Designing a minibinder against a DinB family protein

The target is a DinB family protein from Bacillales: MNTNQAFREEVLEAVSDLSYEELNQKISDDKWTIMQVLEHLYLMEEMIVARVWHQLQNGEDKPAEKKPFHLTTDRSRKVPAPPQVTPSEEKRTLEEMKMKLAASRTKLEDVTKRVETEELQKKSFPHPIFGDMDLAQWIEFIGYHEKRHLLQIEELKAEMN

The starting binder has 63 residues: MEITSEDFDRMFERFMAFIGTLTPGDPENREKVEAYAATLTDKEKVIFYFYMEFYTLYYKLLN

Structure prediction before any mutation:
């Protein structure tokens, strides 16, 4: 959990001094706004946590080997802007988005408060690249996914100037 | 719109099958992705692009 907390703090710091206009600025048709990147982080955390709970409650035991998911933070190669991962077109204030991010983080923290790591390690579901990852790995992956998008946020900020 | 774990499971199988039809580095891949996504419901698109996020970097690494 401490890498999840550290990376989330870095994301929030990176956007803390941006204006409503900067957060919602569309630089080009093929790139998300910074606000859309933040909403994407929220949606990804919500979906992973919901799937983790489902596997805890309903999944068969299926431990998995440690996967190298820390590699998902590698942005040394430029990635084209993907089609939007269902972020809304709605413009938002930073305060509204921070409330959503806090809510999804609370749901994540409820998992780790209520379930021991050993139980999380007994179940898994597949990652499209890495194959089966156990639930503890999925939880840690959330932070590395956010770190990768922090780098995207920094790229967007640089393009605004 | 409420997305269930069953929705993820169904779309995972379909996503992996679709990705298997693509050739890495094919300049038509973007058009093929957009055409496939156009056949999906709104819920299916959410999950499709959730999985596609992981493959955006993968495409570049395989080119």
């Amino acid at each position: 959990m401490n890498t999840n907390q550290a990376f989330r703090e870095e994301v929030l710091e990176a956007v803390s001094d941006l204006s409503y206009e900067e957060l919602n600025q569309k630089i080009s048709d093929d790139k998300w706004t910074i606000m859309q990147v933040l909403e994407h982080l929220y949606l990804m955390e919500e979906m992973i946590v919901a799937r983790v709970w489902h596997q805890l409650q309903n999944g068969e035991d299926k431990p998995a080997e440690k996967k190298p998911f820390h590699l998902t933070t590698d942005r040394s190669r430029k990635v084209p802007a993907p089609p939007q991962v269902t972020p809304s077109e709605e413009k938002r204030t930073l305060e509204e988005m921070k409330m959503k991010l806090a809510a999804s983080r609370t749901k994540l923290e409820d998992v780790t408060k209520r379930v021991e790591t050993e139980e999380l390690q007994k179940k898994s579901f597949p990652h499209p690249i890495f194959g089966d990852m156990d639930l503890a790995q999925w939880i840690e992956f959330i932070g590395y996914h956010e770190k990768r998008h922090l780098l995207q946020i920094e790229e967007l900020k640089a393009e605004m100037n | 719109m409420e997305i269930t774990s069953e929705d993820f499971d169904r779309m995972f199988e379909r996503f992996m099958a679709f990705i298997g039809t693509l050739t890495p580095g094919d300049p038509e891949n973007r058009e093929k992705v957009e055409a496939y996504a156009a056949t999906l419901t709104d819920k299916e698109k959410v999950i499709f692009y959730f999985y596609m996020e992981f493959y955006t970097l993968y495409y570049k690494l395989l080119n």

The site combines a nonpolar helical patch (Met44, Met47, Ile48, Phe141), a ridge from Pro126 to Ile129, a histidine cluster (His40, His145, His149) and a polar edge (Arg51, His54). The binder meets it with helices 1 and 3. Each step edits the best design so far, called the parent. All structures and outcomes here are computed predictions about the interface, not measurements.

Step 1. Problem: Binder Phe8, in helix 1, rests on target Met47. Could valine in its place cost the binder some grip? Solution: Yes, the predicted grip loosens. No reliable bound arrangement emerges, but valine may be too short to reach the methionine.

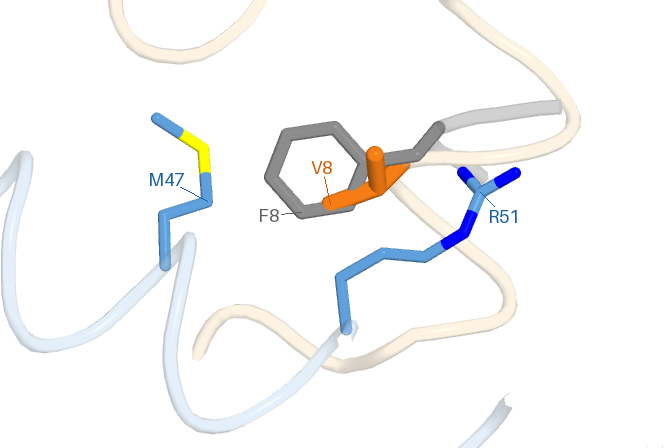
Valine in place of Phe8 near target Met47 and Arg51, with the old side chain gray, the new one orange and target residues blue. Throughout, dashed lines are the polar contacts of just the one model drawn; only those that persist from model to model count as bonds in the text.

Step 2. Problem: Binder Ser5 hydrogen-bonds to target Arg51 and His54, while Phe50 in helix 3 covers target Met44, Met47 and Ile48. Are threonine in place of Ser5 and isoleucine in place of Phe50 likely to harm binding? Solution: Yes, they are predicted to be harmful. The binder's placement becomes uncertain, and either branched side chain could be responsible.

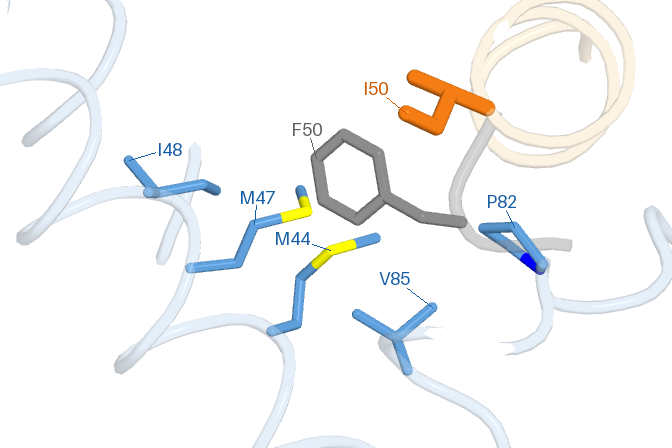
Isoleucine in place of Phe50, near target Met44, Met47 and Ile48.

Step 3. Problem: Binder Phe8 touches target Met47, and binder Phe12 lies against target Pro126 and Pro128. Do leucine in place of Phe8 and methionine in place of Phe12 leave affinity intact? Solution: No, predicted affinity drops. The new contacts are unclear, though one or both flat rings may be missed.

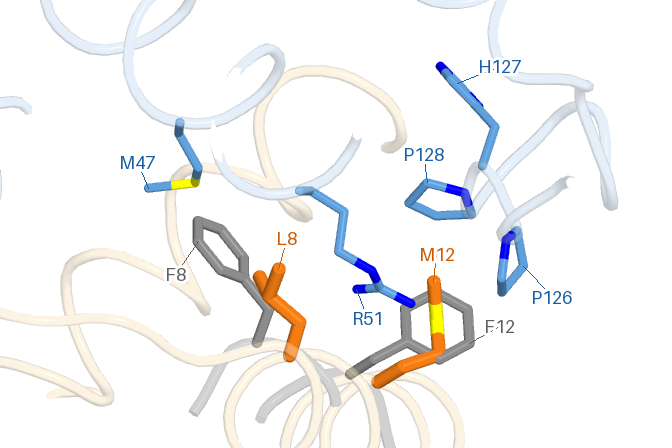
Leucine in place of Phe8 and methionine in place of Phe12, near target Met47, Pro126 and Pro128.

Step 4. Problem: Binder Phe50 sits on the nonpolar patch, and its neighbour Tyr51 meets target Pro128. Do isoleucine in place of Phe50 and phenylalanine in place of Tyr51 improve binding, or are they a liability? Solution: They are a predicted liability, with no dependable placement. Isoleucine, shared with step 2, is a suspect but is never tried alone.

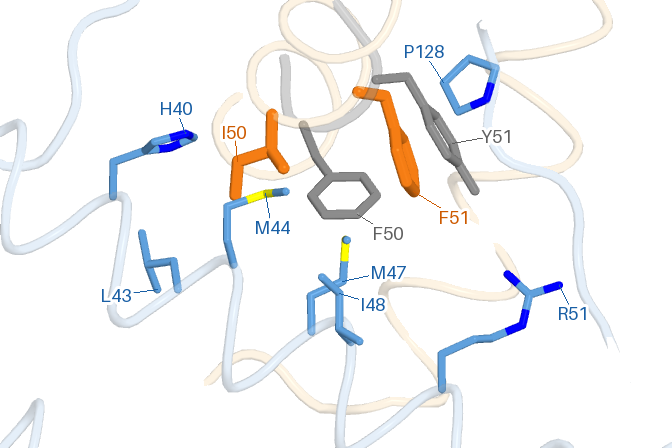
Isoleucine in place of Phe50 and phenylalanine in place of Tyr51, near target Met44, Met47, Ile48 and Pro128.

Step 5. Problem: Binder Phe8 and Tyr58 touch target Met47 and Ile129, respectively. Does tryptophan in place of Phe8, with isoleucine in place of Tyr58, help, hurt or do neither? Solution: It hurts predicted binding. The complex is too uncertain to separate added bulk at one position from a lost ring at the other.

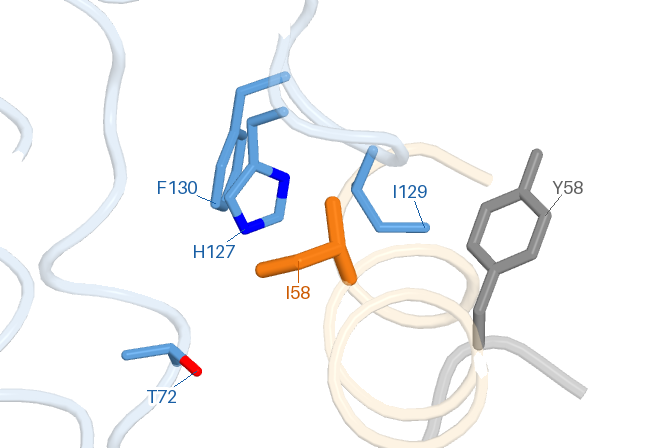
Isoleucine in place of Tyr58, overlaid on the parent's pose near target Thr72, His127, Ile129 and Phe130.

Step 6. Problem: Binder Lys60, in the loop after helix 3, has no lasting target contact. Does leucine in its place impair binding? Solution: Yes, modelled binding is impaired. The variant finds no convincing position, and the contacts do not explain why.

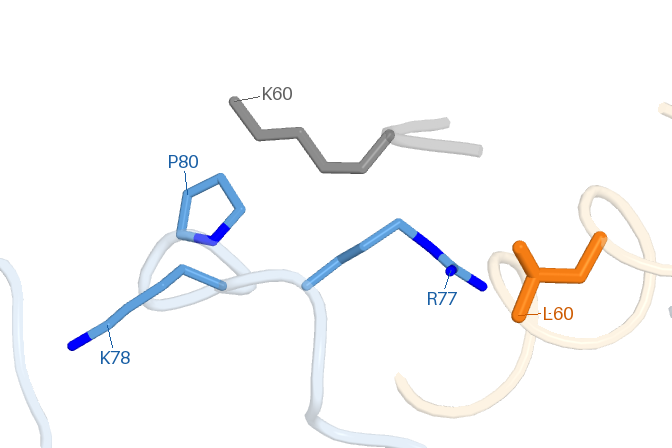
Leucine in place of Lys60, overlaid on the parent's pose near target Arg77, Lys78 and Pro80.

Step 7. Problem: Binder Phe54, in helix 3, sits among target Met44, His127, Pro128 and Phe141. Could leucine in its place cost some grip? Solution: No, the predicted grip tightens greatly. Leucine keeps those partners and adds target Trp138, while binder Ser5 and Glu53 gain hydrogen bonds to target Gln55 and His40. A smaller nonpolar side chain probably lets the whole binder seat better. This becomes the parent.

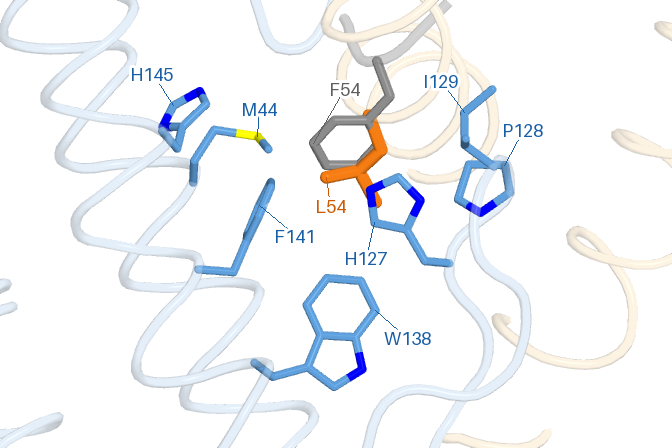
Leucine in place of Phe54, among target Met44, His127, Pro128, Trp138 and Phe141.

Step 8. Problem: In this parent, Phe8 touches target Met47 and Arg51, and Lys60 forms a salt bridge with target Asp74 while lying against the like-charged Arg77. Is leucine in place of both Phe8 and Lys60 likely to be harmful? Solution: Yes, predicted binding is far worse. No trustworthy complex emerges; losing the ring, the salt bridge or both may be the cause.

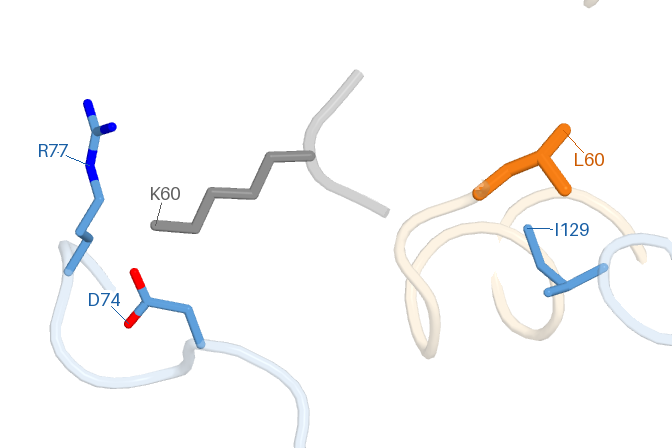
Leucine in place of Lys60, overlaid on the parent's pose near target Asp74 and Arg77.

Step 9. Problem: Binder Leu57, in helix 3, presses against target Phe141, His145 and Arg148. Does methionine in its place leave affinity unchanged? Solution: No, predicted affinity actually increases. The packing remains, and the residue's backbone now hydrogen-bonds to target Arg77 and Arg148. A flexible, unbranched side chain may give the backbone room to settle. The edit is carried forward.

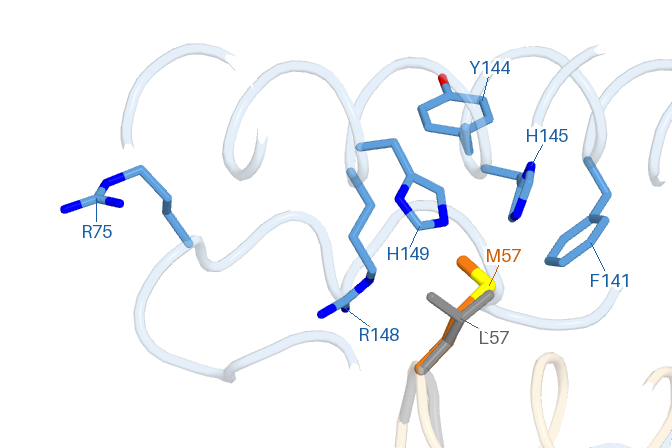
Methionine in place of Leu57, near target Phe141, His145 and Arg148.

Step 10. Problem: Binder Leu54 fills the pocket lined by target Met44, His127, Pro128, Trp138 and Phe141. Does asparagine in its place improve binding, or is it a liability? Solution: It is a predicted liability. The backbone gains a hydrogen bond to target His127, but contact with Met44 disappears. Burying a polar amide in this oily pocket is probably costly.

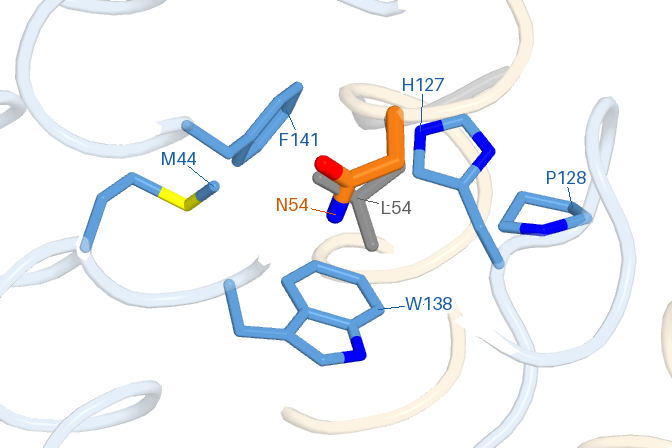
Asparagine in place of Leu54, among target Met44, His127, Trp138 and Phe141.

Step 11. Problem: Binder Ser5 now touches target His54 and hydrogen-bonds to Gln55. Is asparagine in its place helpful, hurtful or neutral? Solution: Neutral, by prediction, so the parent stays. Asparagine adds a hydrogen bond to target Arg51, but competition from water may make that bond worth little.

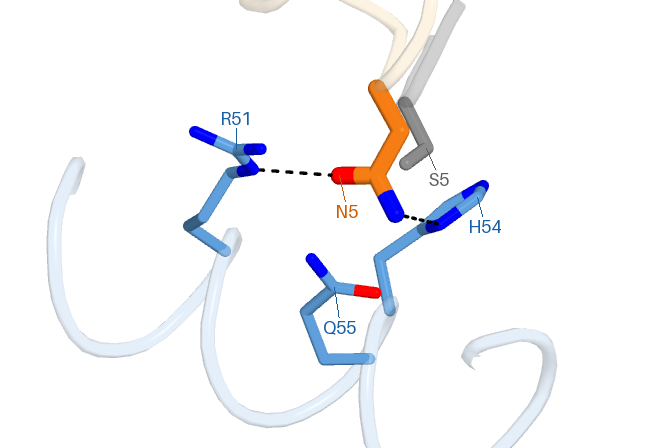
Asparagine in place of Ser5, near target Arg51, His54 and Gln55.

Step 12. Problem: In the binder's tail, Tyr59 grazes target Arg77 and Ile129, and Leu62 brushes target Pro80. Do lysine in place of Tyr59 and phenylalanine in place of Leu62 impair binding? Solution: No, they improve predicted binding. Lysine rests on target Ile129, while phenylalanine finds no lasting partner. Binder Met57 gains backbone hydrogen bonds with target Thr73, and binder Tyr58 reaches target Leu71, although binder Phe8 and Val46 leave target Met47. The end of helix 3 may fit better, but neither edit can be credited alone. Both are carried forward.

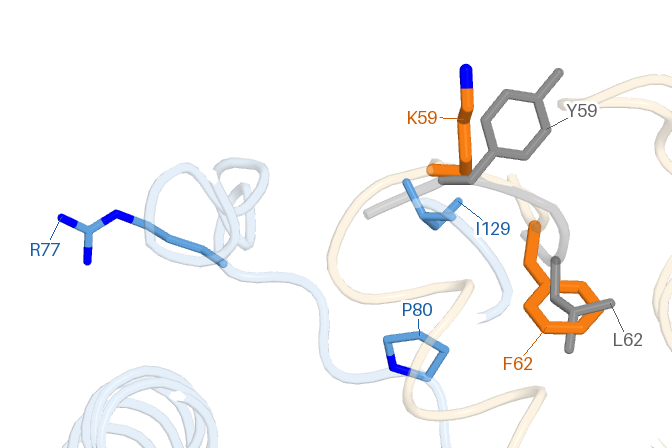
Lysine in place of Tyr59 and phenylalanine in place of Leu62, near target Arg77, Pro80 and Ile129.

Step 13. Problem: Binder Tyr58 now hydrogen-bonds to the backbone of target Phe69 and nestles among Phe69, Leu71, Thr72, His127, Ile129, Phe130 and Phe141. Could asparagine in its place cost some grip? Solution: Yes, the predicted grip loosens sharply. Asparagine reaches only target Ile129 and Phe130, and binder Met57 loses its bonds to target Thr73. The short amide apparently cannot span this pocket.

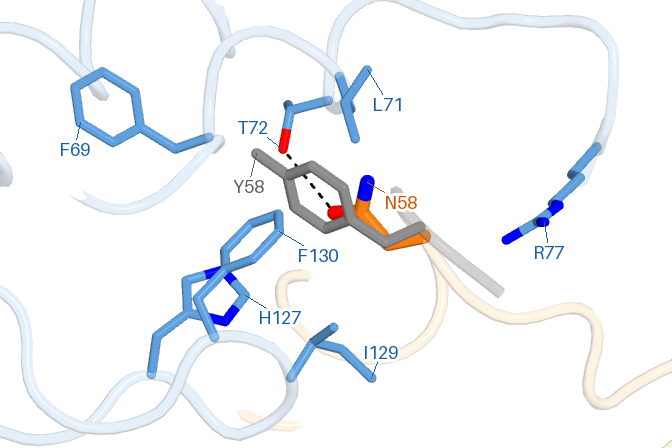
Asparagine in place of Tyr58, near target Phe69, Leu71, Ile129 and Phe130.

Step 14. Problem: Binder Glu34, in helix 2, has no regular partner on the target. Is glutamine in its place likely to be harmful? Solution: No, it is predicted to be neutral and is not kept. Glutamine also finds no partner, suggesting that the charge matters little.

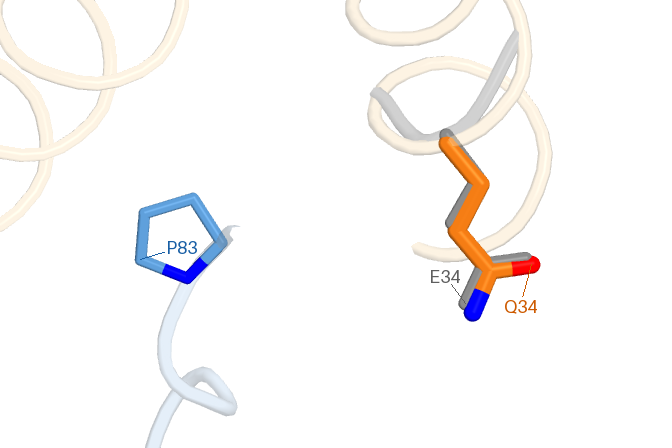
Glutamine in place of Glu34, shown with target Pro83.

Step 15. Problem: Binder Met57 lies against target Phe141, His145 and Arg148, its backbone bonded to Thr73. Does phenylalanine in its place leave affinity intact? Solution: No, computed affinity drops. The packing partners remain, but backbone bonding shifts from target Thr73 to Arg148, and binder Tyr58 loses target Leu71. The rigid ring may nudge the helix away from that target loop.

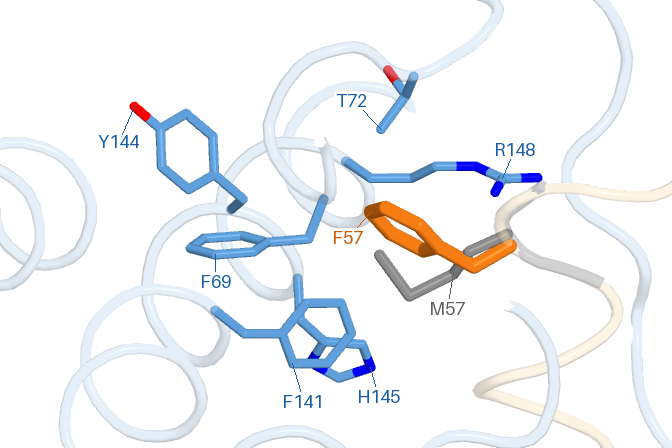
Phenylalanine in place of Met57, near target Phe141, His145 and Arg148.

Step 16. Problem: Binder Glu34 makes no sustained target contact. Does asparagine in its place improve binding, or is it a liability? Solution: Neither; the prediction is neutral. The shorter amide stays unengaged, and binder Tyr49 loses target Pro83 at no evident cost. The parent stands.

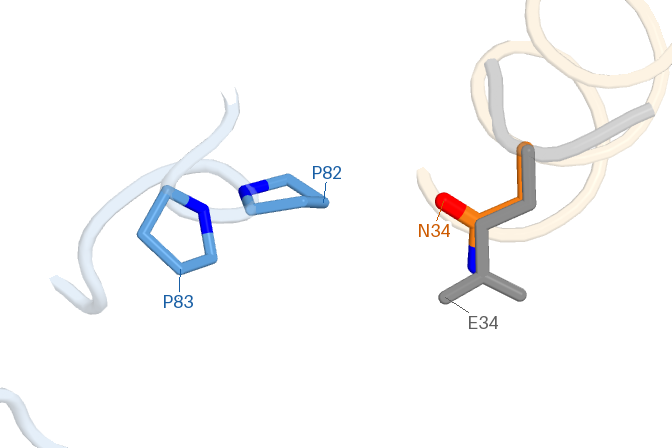
Asparagine in place of Glu34, shown with target Pro82 and Pro83.

Step 17. Problem: Does nonpolar methionine in place of the binder's unengaged Glu34 help, hurt or do neither? Solution: Neither, in the prediction, and glutamate stays. Methionine also fails to hold a target contact, which probably explains this position's tolerance.

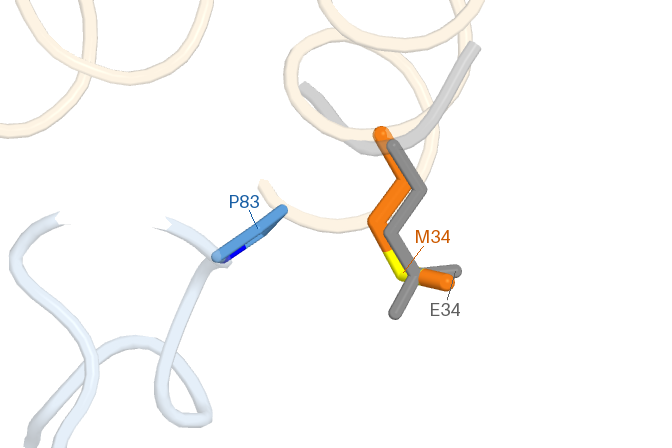
Methionine in place of Glu34, shown with target Pro83.

Step 18. Problem: Binder Phe12 covers target Pro126, His127 and Pro128, while Arg30 in helix 2 skims target Pro80, Ala81 and Pro83. Do tyrosine in place of Phe12 and leucine in place of Arg30 impair binding? Solution: No, predicted binding is left intact. Tyrosine loses target His127 but keeps both prolines, perhaps all the ring needs, and leucine just brushes target Pro80. Neither edit is kept.

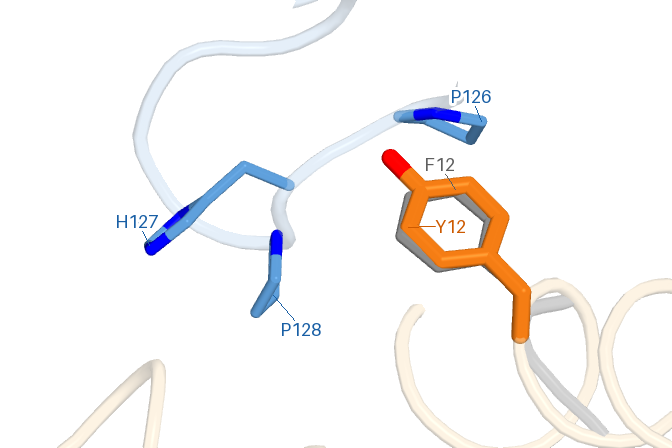
Tyrosine in place of Phe12, near target Pro126, His127 and Pro128.

Step 19. Problem: Binder Tyr58 spans the pocket between target Phe69 and His127, and binder Lys59 touches target Ile129. Could histidine in place of Tyr58 and tryptophan in place of Lys59 cost some grip? Solution: Yes, the predicted grip loosens. Histidine bonds to the target backbone at Leu71 instead of Phe69 and loses packing against Leu71, Thr72 and His127, while tryptophan keeps Ile129. An underfilled pocket would agree with step 13, though tryptophan may contribute.

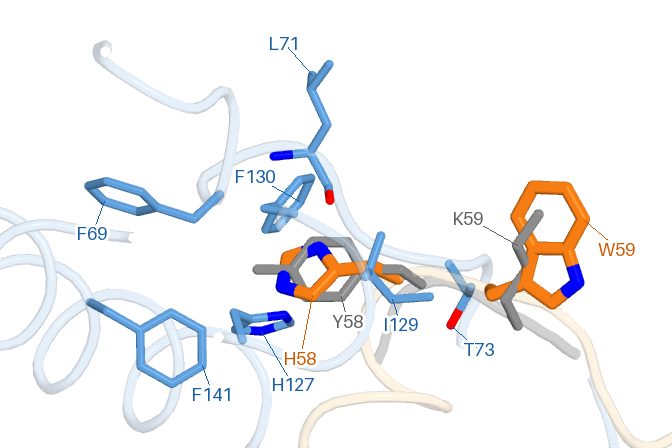
Histidine in place of Tyr58 and tryptophan in place of Lys59, near target Phe69, Leu71, His127 and Ile129.

The best design comes from step 12, carries Leu54, Met57, Lys59 and Phe62, and is predicted to bind far better than the start: MEITSEDFDRMFERFMAFIGTLTPGDPENREKVEAYAATLTDKEKVIFYFYMELYTMYKKLFN

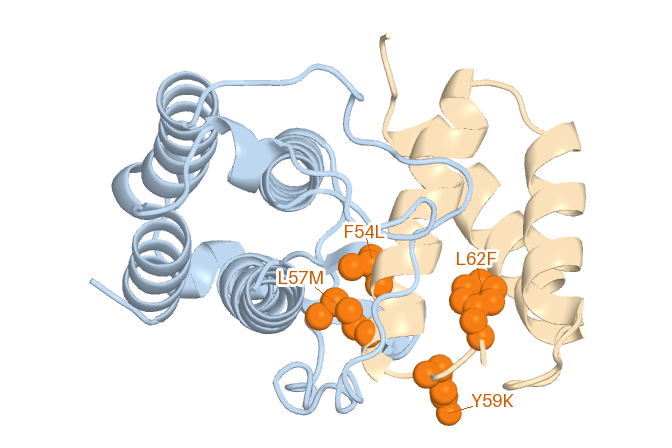
The final complex, with the target pale blue, the binder pale orange and side chains that differ from the start as orange spheres.

The predictions favor a binder anchored by helix 3, with side chains sized to their pockets. Position 54 does best with compact, nonpolar leucine, position 57 with flexible methionine, and position 58 with tyrosine, which fills its pocket and reaches the target backbone. Lys59 and Phe62 are favored as a pair.

Around this core, binder Phe50 covers the nonpolar patch, and rings at positions 8 and 12 meet target Arg51 and the proline ridge. Binder Glu53 bonds to the histidine cluster and binder Asp9 pairs with target Arg51, though neither is tested by an edit. Position 34 tolerates varied chemistry, and position 5 accepts asparagine.

The predictions argue against phenylalanine at 54 or 57, asparagine at 54 or 58, valine at 8 and leucine at 60. Isoleucine at 50 is also suspect, on evidence from paired edits only.